# Nanobody design against a RelE/ParE family toxin

The target was an Actinomyces toxin of the RelE/ParE family, part of a type II toxin-antitoxin system. The site combined a short strand with a helical surface bearing both hydrophobic and acidic side chains.

Target sequence, possibly a single domain: MSAEIVYSTDALVDLDEAWDFTVETSGDPDLAFQQVDALLEAVEGTRSYPLAGSRLDVVVGTPTDSRYVVAGRLLAVYSIEEHFIRVDRIFDTRQDWVSVLVRRG

Starting nanobody (VHH): EVQLVESGGGLVQPGGSLRLSCAASGFDFEQYFMSWVRQAPGKGLEWIGRIYFRGRTYYNPSLKSLVTISRDNSKNTLYLQMNSLRAEDTATYYCARDSLSGSYDGVSGLDYWGQGTTVTVSS

In silico complex, binder last:
């Protein structure tokens, strides 16, 4: 059964910030769209294969059922719910995203 | 049921401007990117551009200077502003929901389409 995907407000804001960061660091808006689209495609893949993402608990060292997928320099943290997949956060892999998640937790 | 209804088409003189609307219902509009596509009489589909969740846009390079896509998530409405219209812009214009297939030809990833609204640019 394919799950529905829902983006949290935080994840949508994160996506805009990742776009801005890519433009700032590369000077290339087309690259930013390519990277964003690659991440969104990877997230779409979780609809069919929810368990294919990496386990977040291994990385952050605290109990969680969340997972993440990586596409190029971007990653999305998601939670698997009974009837949908929720994308919780989106990060650039070059930032210290693990520390951001641990400090919130 | 997913529904997309375009409006705002009609006859316009060359050099004129026109704003098309697309009313969306039956789904969580803000959770989807949307596209505009057009088809001139006797021609294939031409992807115009895409708008992401919060309003960022990416355009067909050949049309980038002629069009502006926007959305109002509070009204579940997608817009296409066209300026400096020419006879070759005569077409049926469609809004469509993007299914996240990732294709940049724009068309194969569009899972729901409106009925279209016709724009005629003529003297």
């Amino acid at each position: 059964m394919s799950a529905e995907i829902v983006y949290s407000t935080d994840a949508l804001v994160d996506l805009d910030e990742a776009w801005d960061f890519t433009v700032e660091t590369s000077g290339d808006p087309d690259l930013a769209f390519q990277q964003v689209d690659a991440l969104l495609e990877a997230v779409e893949g979780t609809r069919s294969y929810p368990l294919a993402g990496s386990r977040l608990d291994v990385v952050v060292g605290t109990p969680t059922d969340s997972r993440y997928v990586v596409a190029g320099r971007l990653l999305a943290v998601y939670s698997i719910e009974e009837h949908f997949i929720r994308v919780d956060r989106i990060f650039d892999t070059r930032q210290d995203w693990v520390s951001v998640l641990v400090r919130r937790g | 049921e997913v529904q997309l209804v375009e409006s705002g088409g009609g006859l316009v003189q060359p050099g004129g401007s026109l704003r098309l609307s697309c009313a969306a219902s039956g789904f969580d509009f803000e959770q989807y990117f949307m596209s505009w596509v057009r088809q001139a009489p006797g021609k294939g589909l031409e992807w115009i551009g895409r708008i992401y969740f919060r309003g960022r846009t990416y355009y067909n390079p050949s049309l980038k200077s002629l069009v502006t896509i926007s959305r109002d998530n509070s009204k579940n409405t997608l817009y296409l502003q066209m300026n400096s219209l020419r006879a070759e812009d005569t077409a049926t214009y469609y809004c469509a929901r993007d299914s996240l297939s990732g294709s940049y030809d724009g068309v194969s990833g569009l899972d729901y389409w409106g009925q279209g609204t016709t724009v005629t640019v003529s003297s």

All structures and binding effects here were computed and would need experiments to confirm them. Each variant was built on the running best, initially the starting nanobody. Changes were always to the binder, and numbering is sequential along each chain rather than by an antibody scheme.

## CDR1 and CDR2 against the strand and helices

The first variant combined Q31H and R56P, and predicted recognition of the target deteriorated sharply. Binder Q31 had rested against target V6 and Y7, hydrogen bonding to the Y7 backbone, while binder R56 had formed salt bridges with target D16 and D20. No reliable bound structure emerged, and neither change could be blamed alone.

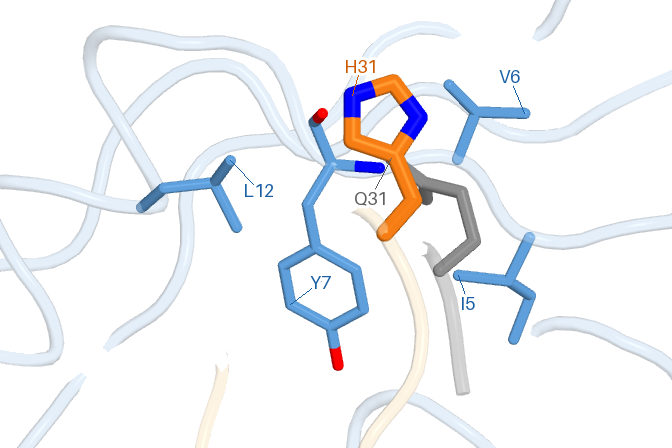
Q31H, with the old side chain in gray, the new one in orange, and target I5, V6, Y7 and L12 in blue. The close-ups each come from a single predicted structure, whose polar contacts are dashed; only those that persist from model to model count as bonds in the text.

The predicted affinity of the R56K variant came out about even with the running best. Lysine kept the salt bridge to target D20 and the contact with W19, and still touched D16 without bridging to it. Either positive side chain apparently suited this acidic patch, but the change was not kept.

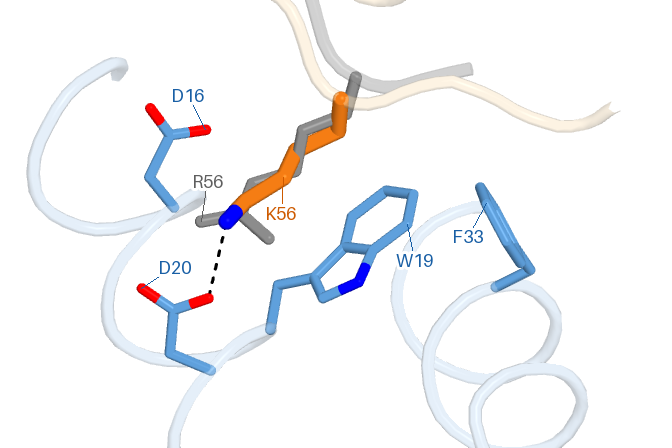
R56K beside target D16, W19, D20 and F33.

With Q31R introduced, modelled affinity fell steeply, and the binder could not be placed with confidence. The longer, charged arginine probably could not reproduce glutamine's fit and backbone hydrogen bond at the target strand.

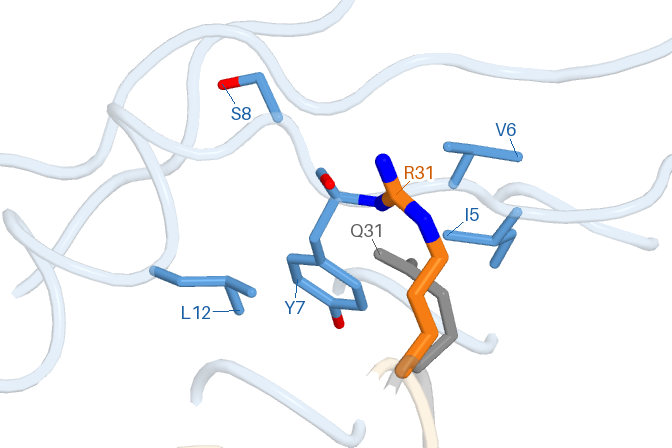
Q31R laid onto the earlier pose, near target I5, V6, Y7, S8 and L12.

Swapped into the running best, R54L and Y58W severely impaired predicted binding. Leucine still touched target L12 but gave up arginine's salt bridge to D16. Tryptophan kept the contact with target F33 and added D30, while binder F53 lost target L40. The missing charge pair was a plausible cause, though this variant did not isolate it.

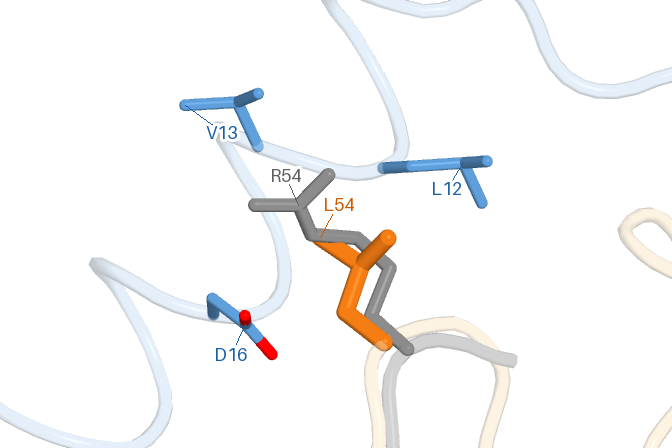
R54L beside target L12, V13 and D16.

For computed binding, R54S alone was highly detrimental. No dependable pose was found, but a short, neutral serine would be unlikely to replace arginine's packing against target L12 or its pairing with D16.

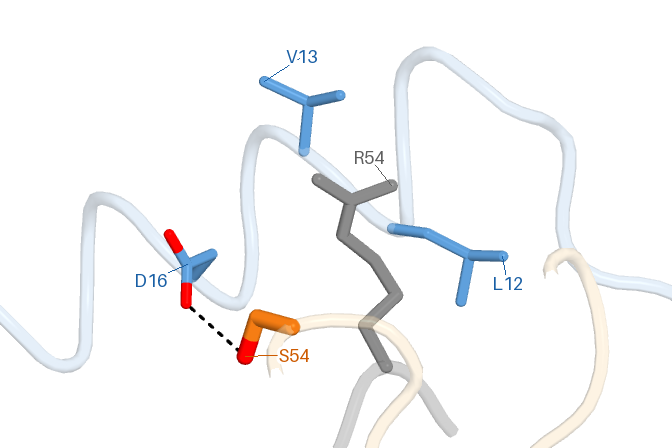
R54S near target L12, V13 and D16.

Variant Y52W had far lower predicted affinity than the running best. Tyrosine had nestled among target F33, D37 and L40, hydrogen bonding to D37. The variant's placement was uncertain, perhaps because tryptophan is bulkier and lacks the hydroxyl.

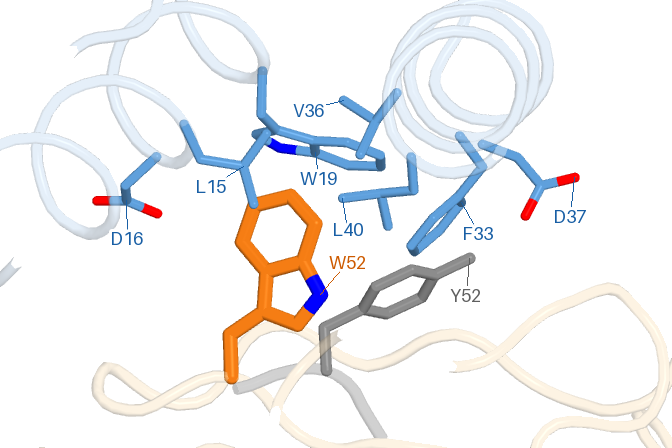
Y52W among target residues including F33, V36, D37 and L40.

When E30I and T57W were made, predicted recognition continued essentially unaltered. Isoleucine settled against target L12, which glutamate had only grazed, while position 57 remained at the fringe of target F33. The added hydrophobic bulk seemed to offer little, and neither change was kept.

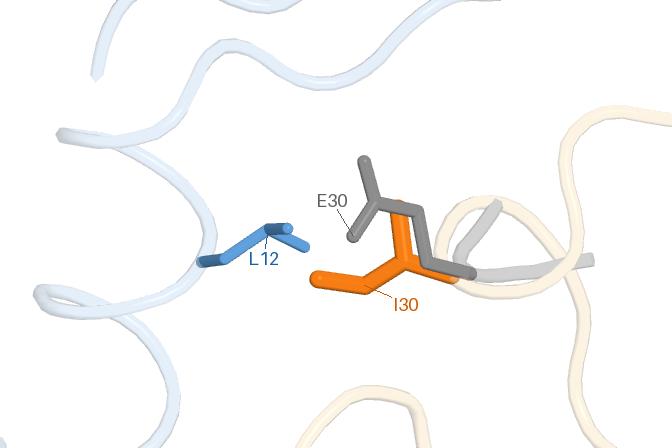
E30I beside target L12.

The variant pairing R56K with Y58Q came out ahead in predicted affinity and became the running best. Lysine bridged to target D20 and lay against D16, W19 and F33, while glutamine preserved tyrosine's contact with target F33. Binder Y52 traded target L40 for V36, and binder R50 lost its salt bridge to target D37. Since R56K alone had been neutral, the gain probably came from Y58Q or the pairing, though the contacts gave no clear reason.

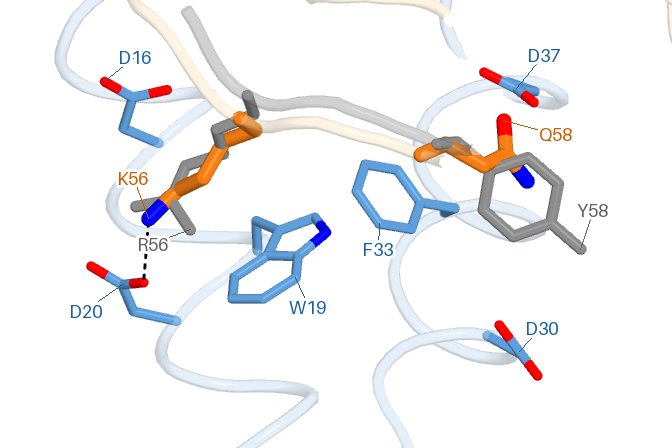
R56K and Y58Q with target D16, W19, D20, D30, F33 and D37.

With R54S introduced into this new background, modelled affinity dropped sharply. Serine hydrogen bonded to target D16 but lost the salt bridge and the packing against L12 and V13. The binder shifted, making other contacts with target V13 and D16 while its Q31 left the strand. Arginine therefore appeared to help hold the whole pose.

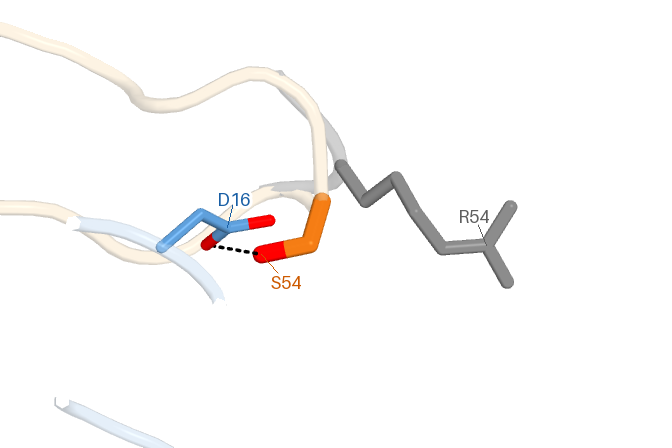
R54S and target D16, with the old binder laid onto the new pose.

Swapping in R54G and Q58Y greatly weakened predicted binding. Glycine made no lasting contact where arginine had engaged target L12, V13 and D16. The restored tyrosine hydrogen bonded to target D30, and binder R50 again paired with target D37, but these additions evidently did not compensate.

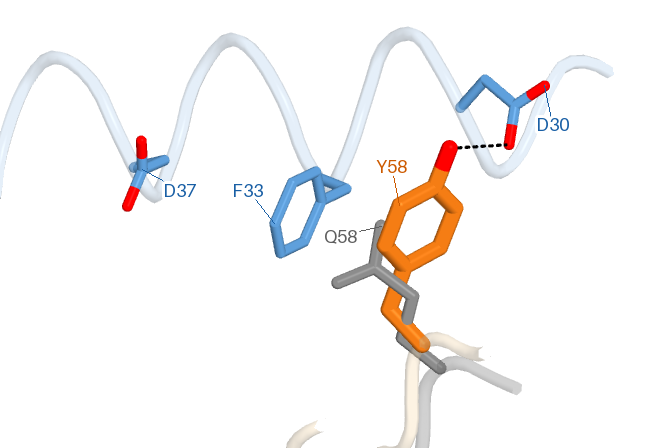
Q58Y beside target D30, F33 and D37.

## CDR3 and the neighbouring loops

For predicted binding, Y104G was roughly neutral and was not carried forward. Tyrosine had leaned on target D37, whereas glycine had no stable partner, suggesting that this ring contributed little.

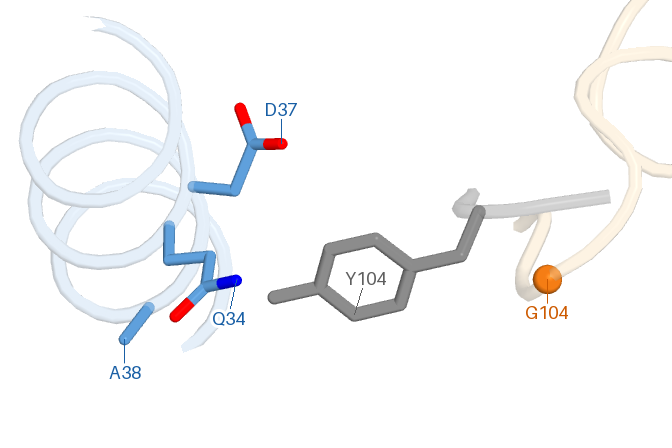
Y104G near target Q34, D37 and A38.

The variant carrying S101Q and Y104F had a computed affinity similar to the running best, which stayed in place. Position 101 went from brushing target E41 to brushing E44, and phenylalanine touched target E41 as well as D37. Neither uncharged replacement seemed to gain much from these acidic neighbours.

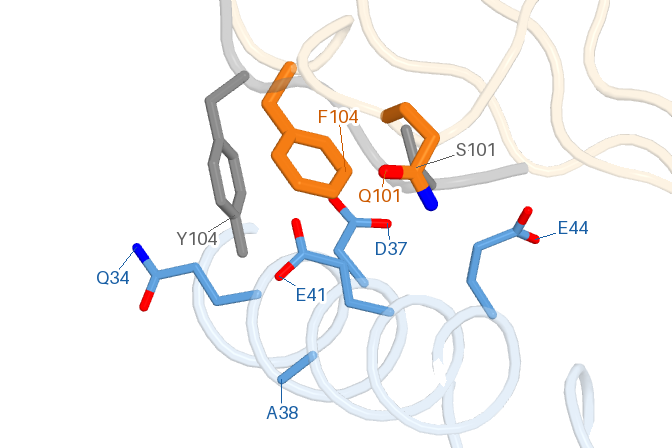
Y104F and S101Q with target Q34, D37, A38, E41 and E44.

Once Q31V and S101K were made, predicted recognition deteriorated severely, leaving no trustworthy pose. Valine has no side-chain amide to offer the backbone of target Y7, which fitted the earlier losses at binder position 31. The lysine, replacing a serine that scarcely reached target E41, could also have contributed.

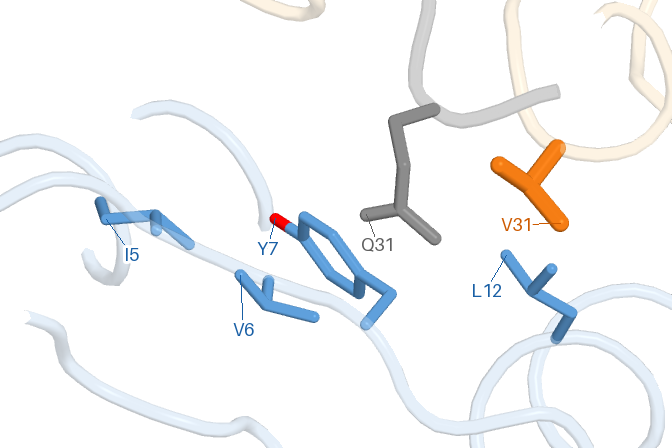
Q31V beside target I5, V6, Y7 and L12.

Set against the running best, the variant with R54I and S101Y came out far behind in modelled affinity. Isoleucine touched target L12 and D16 without a salt bridge, and binder Y52 lost its packing against target D37. The new tyrosine reached target E44 and binder K56 took up a bridge to target D16, apparently without making up for the arginine.

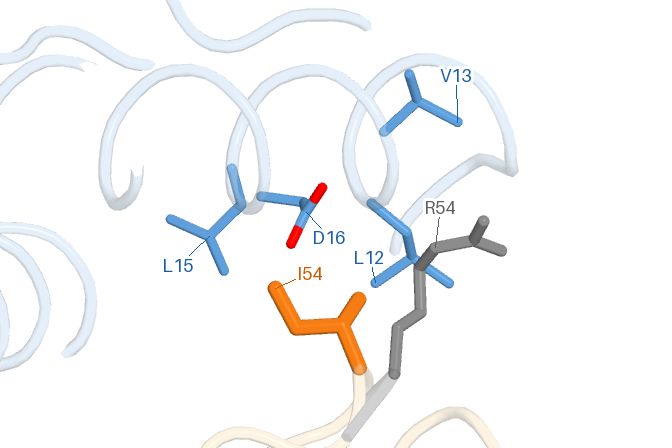
R54I beside target L12, V13, L15 and D16.

With T57A and L100P introduced, predicted affinity rose, and both joined the running best. Alanine, like threonine, only skimmed target F33. Proline gave up leucine's contact with target E44 and lay loosely near Y7 and L40. The contacts did not explain the gain; proline may have steadied CDR3, but neither change was tested alone.

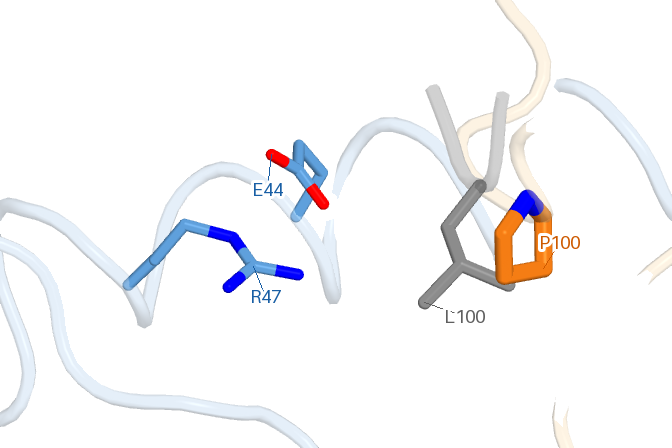
L100P near target E44 and R47.

## The acidic helix face and the CDR3 backbone

Placed in the running best, R54G and K56R badly impaired computed binding. Arginine at 56 bridged to target D16 and D20, while glycine at 54 hardly reached D16 and left target L12 and V13 behind. An arginine nearby thus seemed no substitute for one at 54.

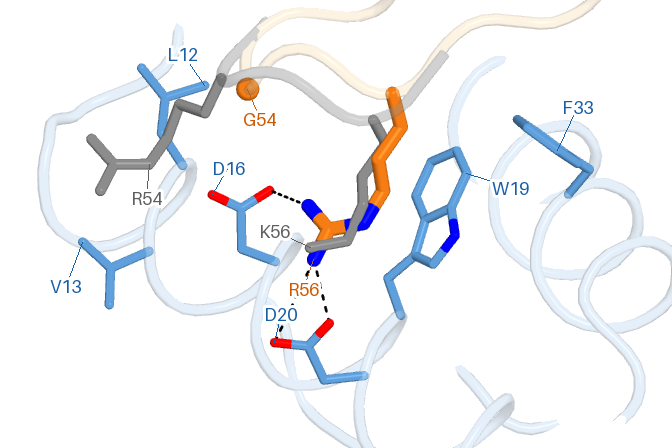
K56R and R54G with target L12, V13, D16, W19, D20 and F33.

For predicted binding, R54I alone was detrimental. Isoleucine lay against target L15, D16 and W19, in place of arginine's contacts with L12 and V13 and its bridge to D16. The loss was milder than in the other variants at this position, but hydrophobic packing apparently could not replace the charge pair.

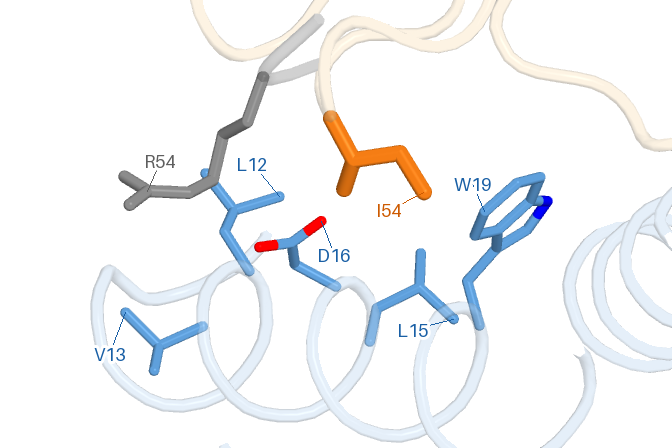
R54I among target L12, V13, L15, D16 and W19.

Variant D105P had higher predicted affinity and became the running best. Neither residue made sustained contact with the target, and binder F53 lost target L40, so the contacts offered no explanation. Proline may have stiffened the loop, or removing a negative charge may have eased repulsion from the acidic site.

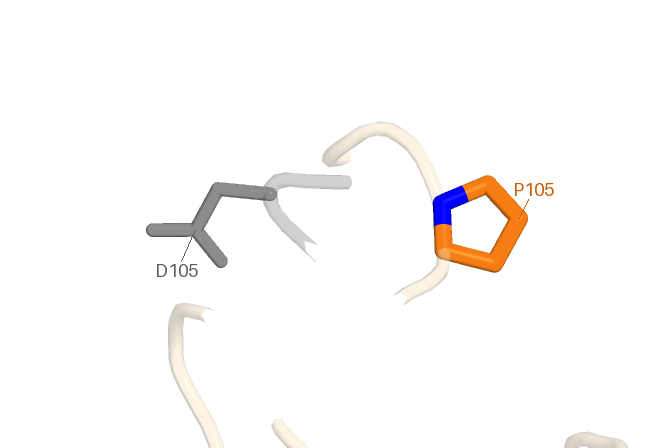
D105P, with the old binder laid onto the new pose and no target residue close enough to draw.

When K56M and S101Y were made, predicted recognition deteriorated. Methionine kept contact with target W19 and F33 and added L15, but lost the salt bridges that lysine by then made to both D16 and D20. Tyrosine touched target I5 as well as E44. The lost charge probably outweighed the added packing, although the two changes were not separated.

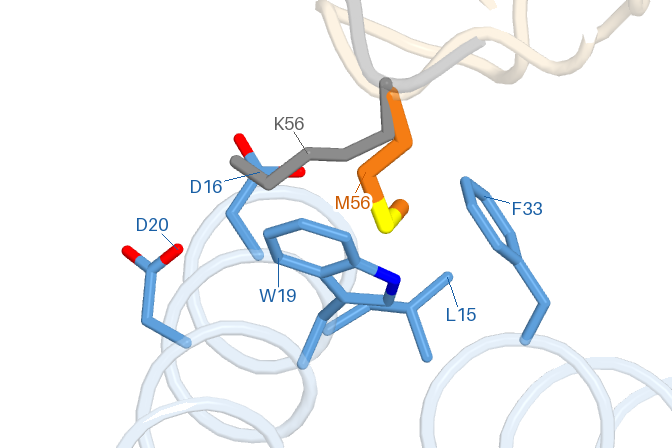
K56M beside target L15, D16, W19, D20 and F33.

## The whole interface

The best design overall carried R56K, T57A, Y58Q, L100P and D105P. Its predicted binding was far better than that of the starting nanobody, and its interface was modelled with confidence.

Final sequence: EVQLVESGGGLVQPGGSLRLSCAASGFDFEQYFMSWVRQAPGKGLEWIGRIYFRGKAQYNPSLKSLVTISRDNSKNTLYLQMNSLRAEDTATYYCARDSPSGSYPGVSGLDYWGQGTTVTVSS

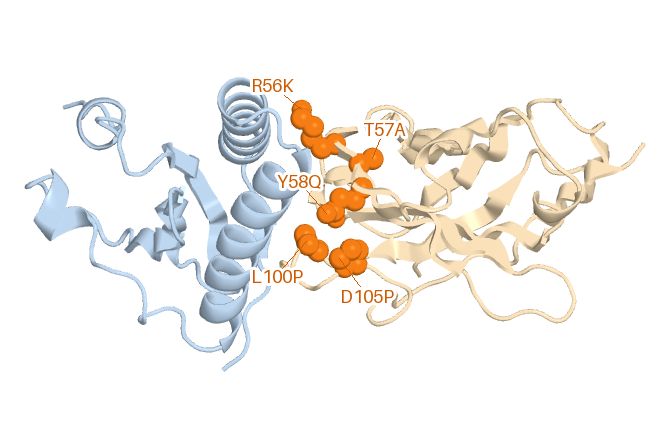
The final complex, with the target in pale blue, the binder in pale orange and the changed side chains as orange spheres.

The predictions favored an interface carried by CDR1 and CDR2. Binder Q31 supplied a neutral hydrogen-bonding partner for the target strand, and binder Y52 offered a ring against target F33 and V36 with a hydrogen bond to D37. Binder R54 combined reach across target L12 and V13 with a positive charge for D16, while lysine or arginine at 56 suited target D16, W19 and D20. Binder F33 and F53 added aromatic packing but were never varied.

Around this core, the models favored glutamine at 58 alongside K56, alanine at 57 together with proline at 100, and proline at 105, while position 104 tolerated very different side chains. They argued against replacing Q31 or R54, enlarging Y52 to tryptophan and, less directly, removing the charge at 56. No variant that traded a salt bridge to the target's acidic helix for a hydrophobic side chain was predicted to bind as well as its parent.